# Building a minibinder around a glutamate on a Pseudomonas DUF6714 protein

One glutamate stands out on this DUF6714 family protein from an unclassified Pseudomonas. It sits in a helix, close to a pair of cysteines, and hydrogen-bonds directly to the backbone of the 70-residue minibinder we start from. Every structure and binding effect described here is a computer prediction, not a measurement.

Target: MNWLEESKSLFATPRPDHFTNYQHCEECFEQDQTLLNSTIDDIGMEELGNPGWDPMCFVEPEGLIYYFPALVRLCLESSEEWSYIGQFLFHISYDGPQNRHVLTFSEAQRDFVVRFLDYLLETRAELISLYGEDDQLFAAIRIWSGQA

Starting binder: SFEEVIREVLRMLGVEDEEFAAELEPILLEMLESGEHKFKKMWKIVEKYGSPEQQKAFPDVAVYVRRAID

Structure prediction before any mutation:
Amino acid sequence: MNWLEESKSLFATPRPDHFTNYQHCEECFEQDQTLLNSTIDDIGMEELGNPGWDPMCFVEPEGLIYYFPALVRLCLESSEEWSYIGQFLFHISYDGPQNRHVLTFSEAQRDFVVRFLDYLLETRAELISLYGEDDQLFAAIRIWSGQA
Amino acid sequence: SFEEVIREVLRMLGVEDEEFAAELEPILLEMLESGEHKFKKMWKIVEKYGSPEQQKAFPDVAVYVRRAID
């Protein structure tokens, strides 16, 4: 299974002109510029890896869909030295079933998320436990599986 | 009220240190009064004073604050 290639297909959308409510304030503008100056293939932990300054926390839903393949890639590349899995799980699980992305993703995109979470459980269990993220993973699985 | 939001933020982060609280409260008040995002400044304070557990709580706290100002 090529998770990255499938995600690029399922989440293919036009690049937004802006990713955040960029006219609101300087921080919103800065977050928007970071995403405008990045690409799906090149964006990495320099841009996203600070949990206190992750642009994906405040991006509009269209922006998370656009960059979703990059989030998948960073999860797959996670290691004991650095991991994006916890930040990924946060983005898709906050507010539980009322999560903006749970409510916005298509049926096919939702099915991908469920399958990818199961894959992370199967292949990254020790890494997820090392970072203390087991409960967050199971919560995400429940949230996305319960949206029948 | 602003005081209730600030109290809840301190509770969510588990802030008990007076110096940590004294650095954080003015930034929170500024954000609430102006409506502007100051999360970079807020994070720098949490990074300086916060334990790993407190730092891990920051994303939830940031969403809470964002809703209070938006």

That glutamate is the target's E27. The binder meets it with a loop (residues 35 to 38) and the start of helix 3, while helix 4 reaches the target's F90, Y94 and D95. Each step mutates the running best, and its mutations carry forward only if the prediction improves.

## The faces of helices 3 and 4

Step 1, E36K/F39W, is predicted to weaken binding. The binder's K36 still rests against target C25, and W39 keeps the backbone bond to E27. However, position 39 loses the target's F58 and binder H37 loses C28, so the larger ring may fit poorly.

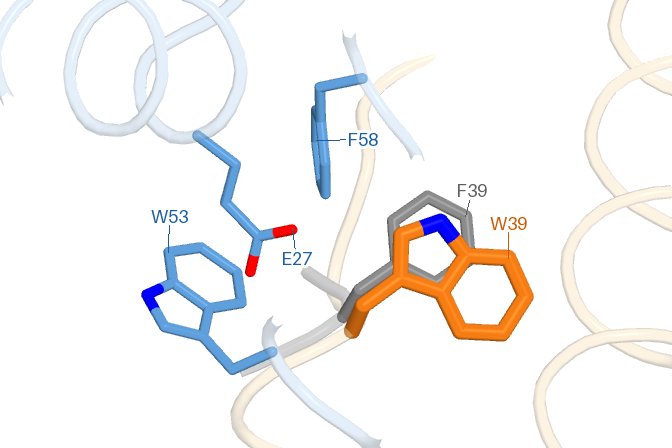
F39W beside target E27, W53 and F58, with the old side chain gray, the new one orange and target residues blue. Dashes in these pictures mark polar contacts in a single prediction; the description keeps to bonds found in a majority of the models.

With P59F/A62V/D70T, step 2 is predicted to bind about as well as the start, which stays the running best. F59 adds target P51, C57 and Q87 to proline's contact with F90, V62 reaches target F58, and T70 drops a faint touch on H24. The extra packing brings no evident gain.

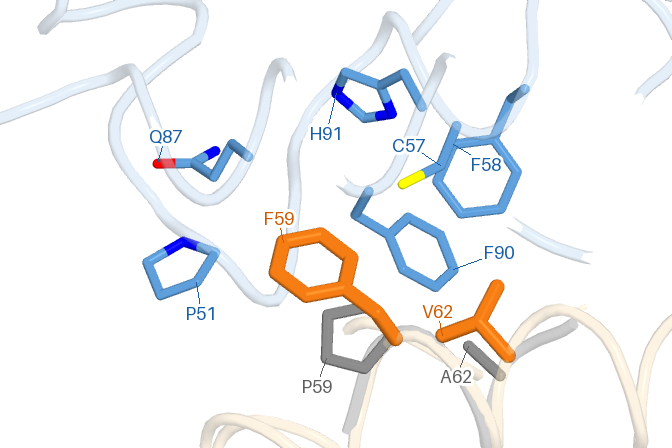
P59F and A62V among target P51, C57, F58, Q87 and F90.

Step 3, K40R/F58Y, is predicted to bind better and becomes the running best. Like lysine, R40 bonds through its backbone to target E27, forms a salt bridge with E30 and lies against W53. The binder's ring at 58 stays on target G52. Arginine's flat, charged tip may suit an acid beside a tryptophan, but the unchanged contacts cannot say which mutation helps.

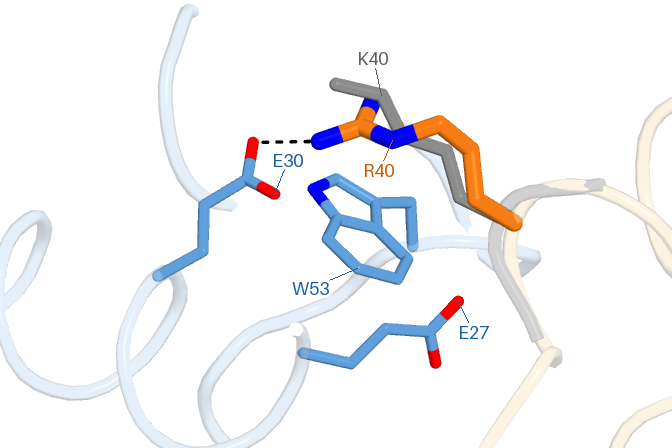
K40R with target E27, E30 and W53.

In step 4, Y58F/R67K is predicted to weaken binding. F58 of the binder still covers target G52, and K67 keeps the salt bridge to D95, so the contacts leave the loss unexplained.

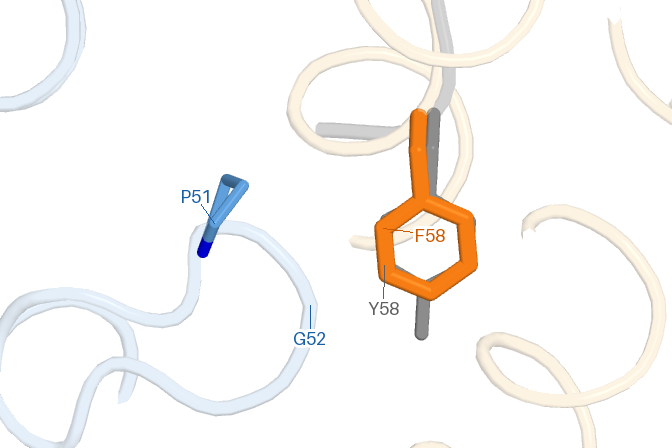
Y58F next to target P51 and G52.

E36D/F39Y/D70S, step 5, is predicted to bind worse. D36 stays on target C25, Y39 retains E27 and F58, and S70 gives up only a graze with H24. A shorter acid or an added ring hydroxyl could be responsible, but no clear cause shows.

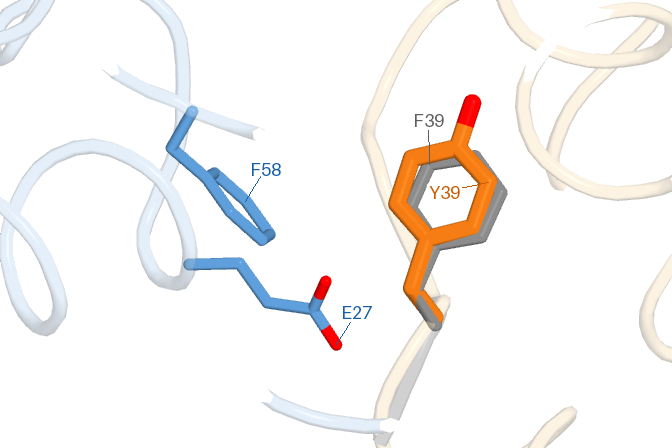
F39Y beside target E27 and F58.

Step 6 brings E36R/W43F/P59G and is predicted to weaken binding sharply. R36 keeps target C25. F43 still covers G52 but lacks the ring NH that lets tryptophan hydrogen-bond to target N50, and G59 all but loses F90. Both losses may contribute, and glycine could also loosen helix 4.

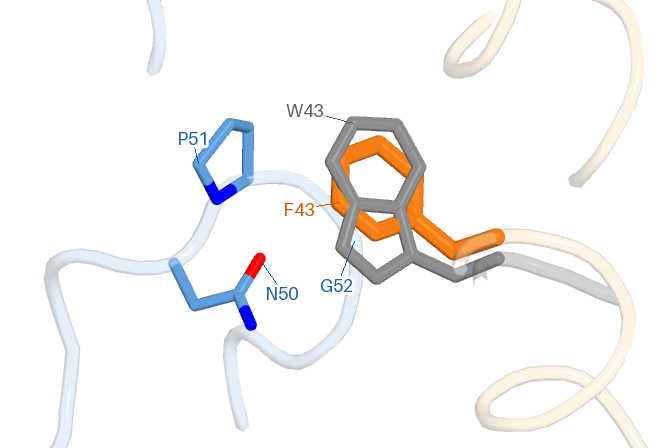
W43F with target N50, P51 and G52.

## The loop and its neighbors around E27

Step 7, G35Q/H37W/W43Q, is predicted to bind far worse. In the running best, G35 bonds through its backbone to target H24, H37 nestles among H24, C25, E27 and C28, and W43 meets N50 and G52. The variant cannot be placed reliably on the target, so its contacts are unknown.

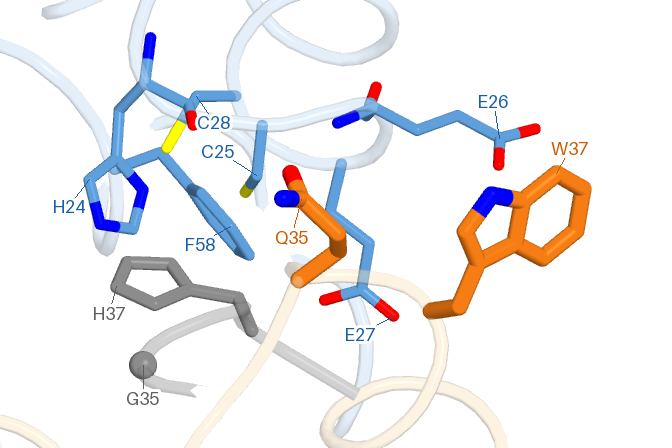
H37W and G35Q, laid onto the earlier design's pose, near target H24, C25, E27 and C28.

F39H/R40E/Y58M is predicted to weaken binding in step 8. H39 adds packing against target E27, M58 stays on G52, and the binder's W43 and P59 gain contacts around target P51. But E40 puts a negative charge beside the target's E30, and trading a salt bridge for repulsion plausibly outweighs those gains.

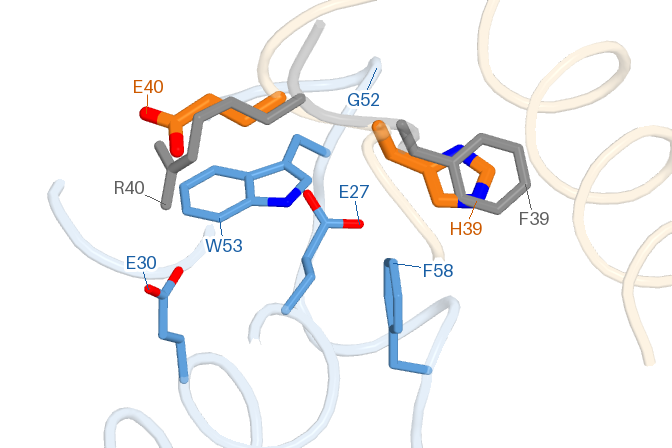
F39H and R40E with target E27, E30, W53 and F58.

Step 9, E36T/K38H/V63A, is predicted to strengthen binding, and all three mutations join the running best. T36 only grazes target C25 and H24, while H38 brushes E27 as lysine did. A63 gives up most of valine's packing on F90 and Y94, and binder H37 loses C28. These thinner contacts do not explain the gain.

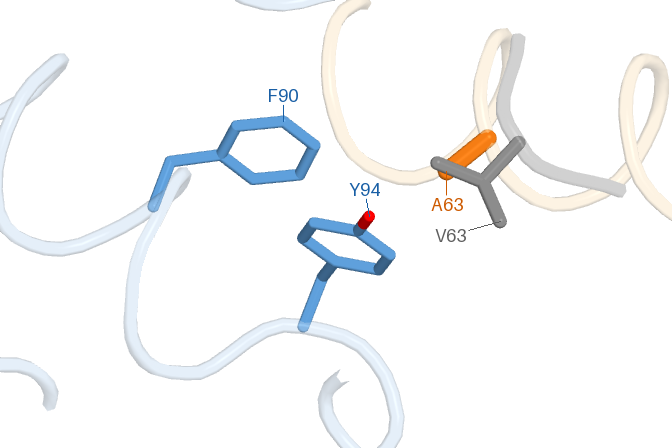
V63A opposite target F90 and Y94.

For step 10, F39I/R40L/Y58R is predicted to bind far worse. No trustworthy bound arrangement emerges. Leucine cannot replace arginine's salt bridge to target E30, and the rings that lay on target F58 and G52 are gone, so any of the three could be at fault.

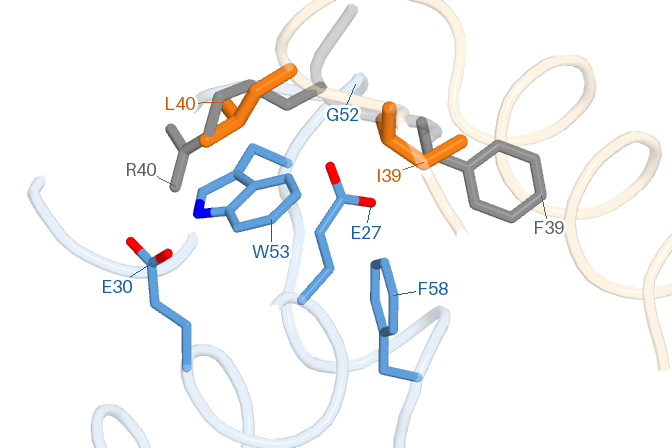
R40L and F39I with target E27, E30, W53 and F58.

Step 11, G35E/H37S/R67G, is predicted to weaken binding greatly. E35 preserves the backbone bond to target H24, but little S37 reaches only E27, losing H24 and C25. G67 abandons the salt bridge to D95, and binder D60 slips off F90. Stripping side chains from both the loop and helix 4 probably costs too much.

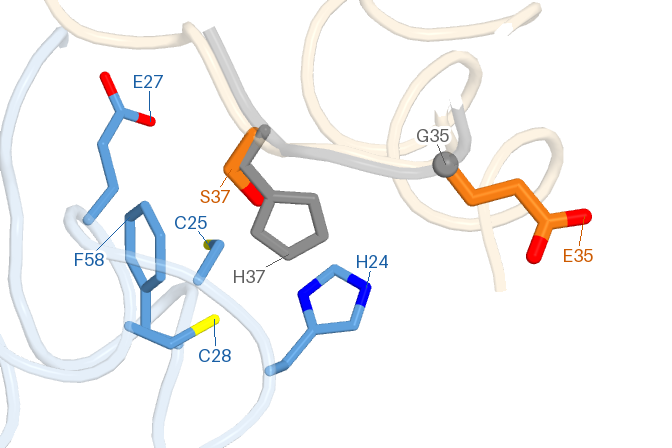
H37S and G35E near target H24, C25 and E27.

## From the F90 patch to the cysteines

With P59K/A63L/R66Q, step 12 is predicted to bind worse. K59 holds on to target F90, and L63 trades a light touch there for packing on Y94. Q66 still skims C57 but no longer target F58, and binder D60 loses F90. Larger side chains at 59 and 63 might shift the helix, though the cause is uncertain.

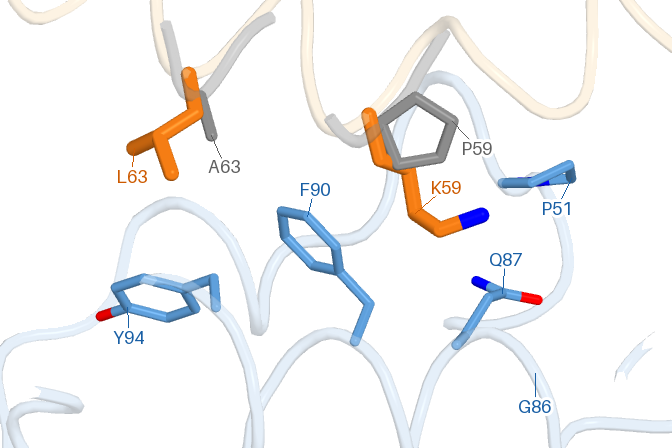
P59K and A63L beside target P51, Q87, F90 and Y94.

In step 13, E4D/H37Y/K41E is predicted to strengthen binding, giving a new running best. Y37 keeps histidine's contacts with target H24, C25 and E27 and extends to C28 and F58. Position 4 has no stable contact before or after, and E41 gains only a brush with E27. Tyrosine's longer reach is the likeliest reason, although it is not tested alone.

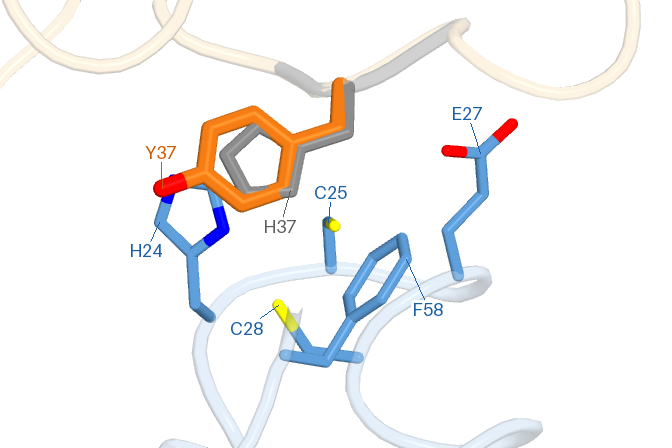
H37Y among target H24, C25, E27, C28 and F58.

Y37M/R40K, step 14, is predicted to bind worse. Both new side chains meet the same target residues as the old ones, so the contacts offer no explanation. Perhaps the flat groups of tyrosine and arginine fit more snugly than flexible chains.

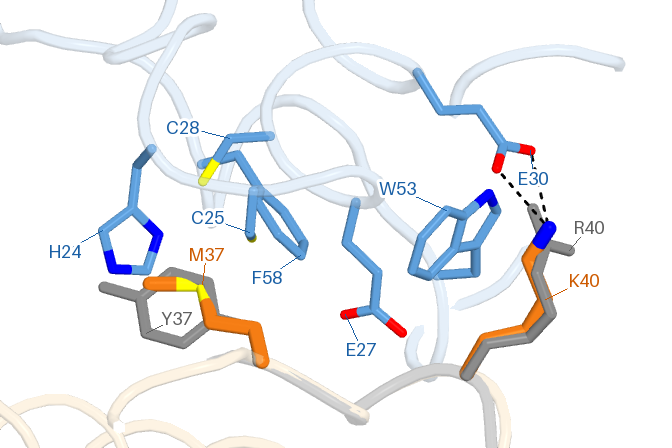
Y37M and R40K with target H24, C25, E27, E30 and W53.

## The acids E30 and D95 and the surface around G52

Step 15, F39T/R40K/W43F, is predicted to weaken binding. T39 adds a hydrogen bond to target E27, K40 keeps arginine's partners, and F43 remains on G52. The binder's T36 and A63 even gain packing on C25 and Y94, respectively. Nothing here accounts for the loss, though lysine at 40 again falls on the weaker side of a comparison.

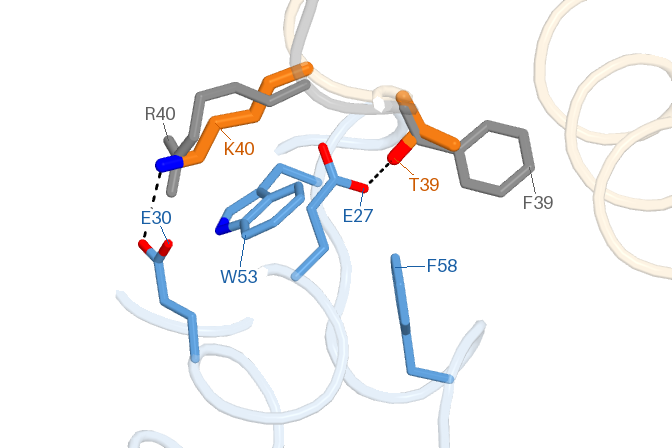
R40K and F39T beside target E27, E30, W53 and F58.

R40V/P59D/R67E is predicted to bind far worse in step 16. The variant has no dependable placement, but chemistry suggests why. Valine cannot pair with target E30, aspartate brings charge to where proline met F90, and E67 would face its own charge in D95.

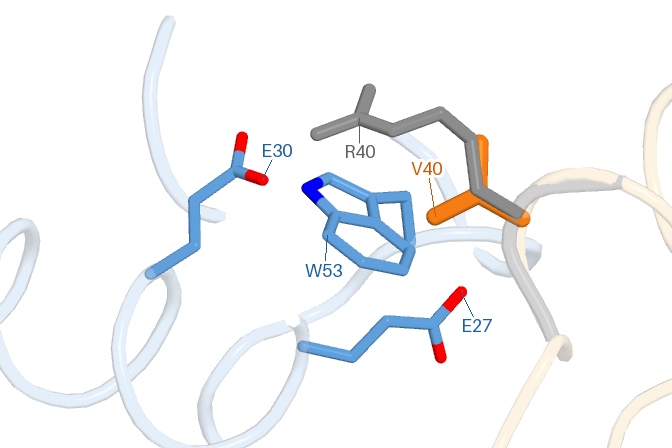
R40V, laid onto the earlier design's pose, with target E27, E30 and W53.

Step 17, Y37N/Y58N, is predicted to weaken binding severely. N37 retains target C25 and E27 but loses H24, C28 and F58, while N58 merely skims P51 and G52. Binder W43 picks up packing on N50, yet small polar amides seem unable to replace the surface the two rings covered.

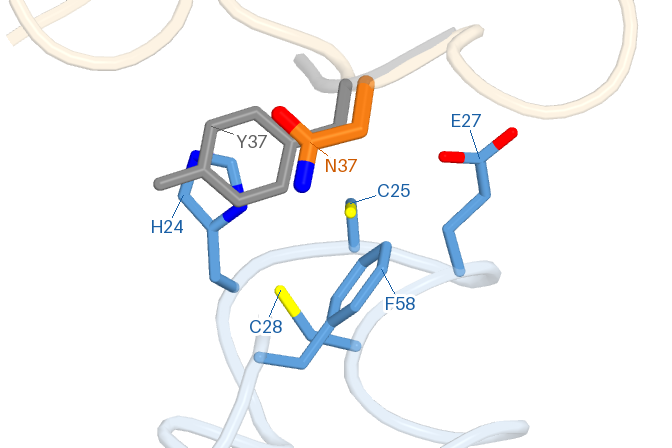
Y37N among target H24, C25, E27, C28 and F58.

## The whole interface

The best design comes from step 13 and carries E4D/E36T/H37Y/K38H/K40R/K41E/F58Y/V63A. It is predicted to bind far better than the start, with a confidently modelled interface.

Final binder: SFEDVIREVLRMLGVEDEEFAAELEPILLEMLESGTYHFREMWKIVEKYGSPEQQKAYPDVAAYVRRAID

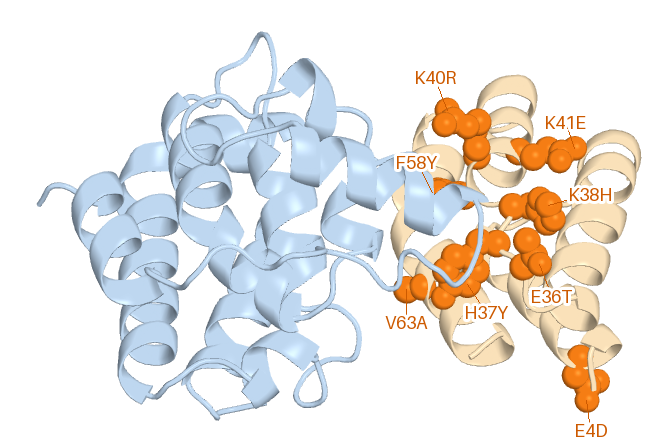
The final complex, with the target pale blue, the binder pale orange and side chains that differ from the start as orange spheres.

The predictions favor a binder whose backbone bonds to target H24 from position 35 and to E27 from positions 39 and 40. Around those bonds they favor tyrosine at 37 against the cysteines, phenylalanine at 39, and arginine at 40 for target E30 and W53. The binder's W43 and Y58 lay rings over target G52, where the absence of a side chain leaves room. On helix 4, P59 and D60 meet target F90 and R67 pairs with D95, while K56 engages Y131 and E133 and R66 bonds to the backbone of C57. Alanine suffices at 63.

Because the mutations come in groups, these preferences are inferences. The predictions argue against acidic or uncharged residues at binder positions 40 and 67, small polar residues at 37 and 58, and replacing F39 or W43. They also give no reason to add contacts for their own sake.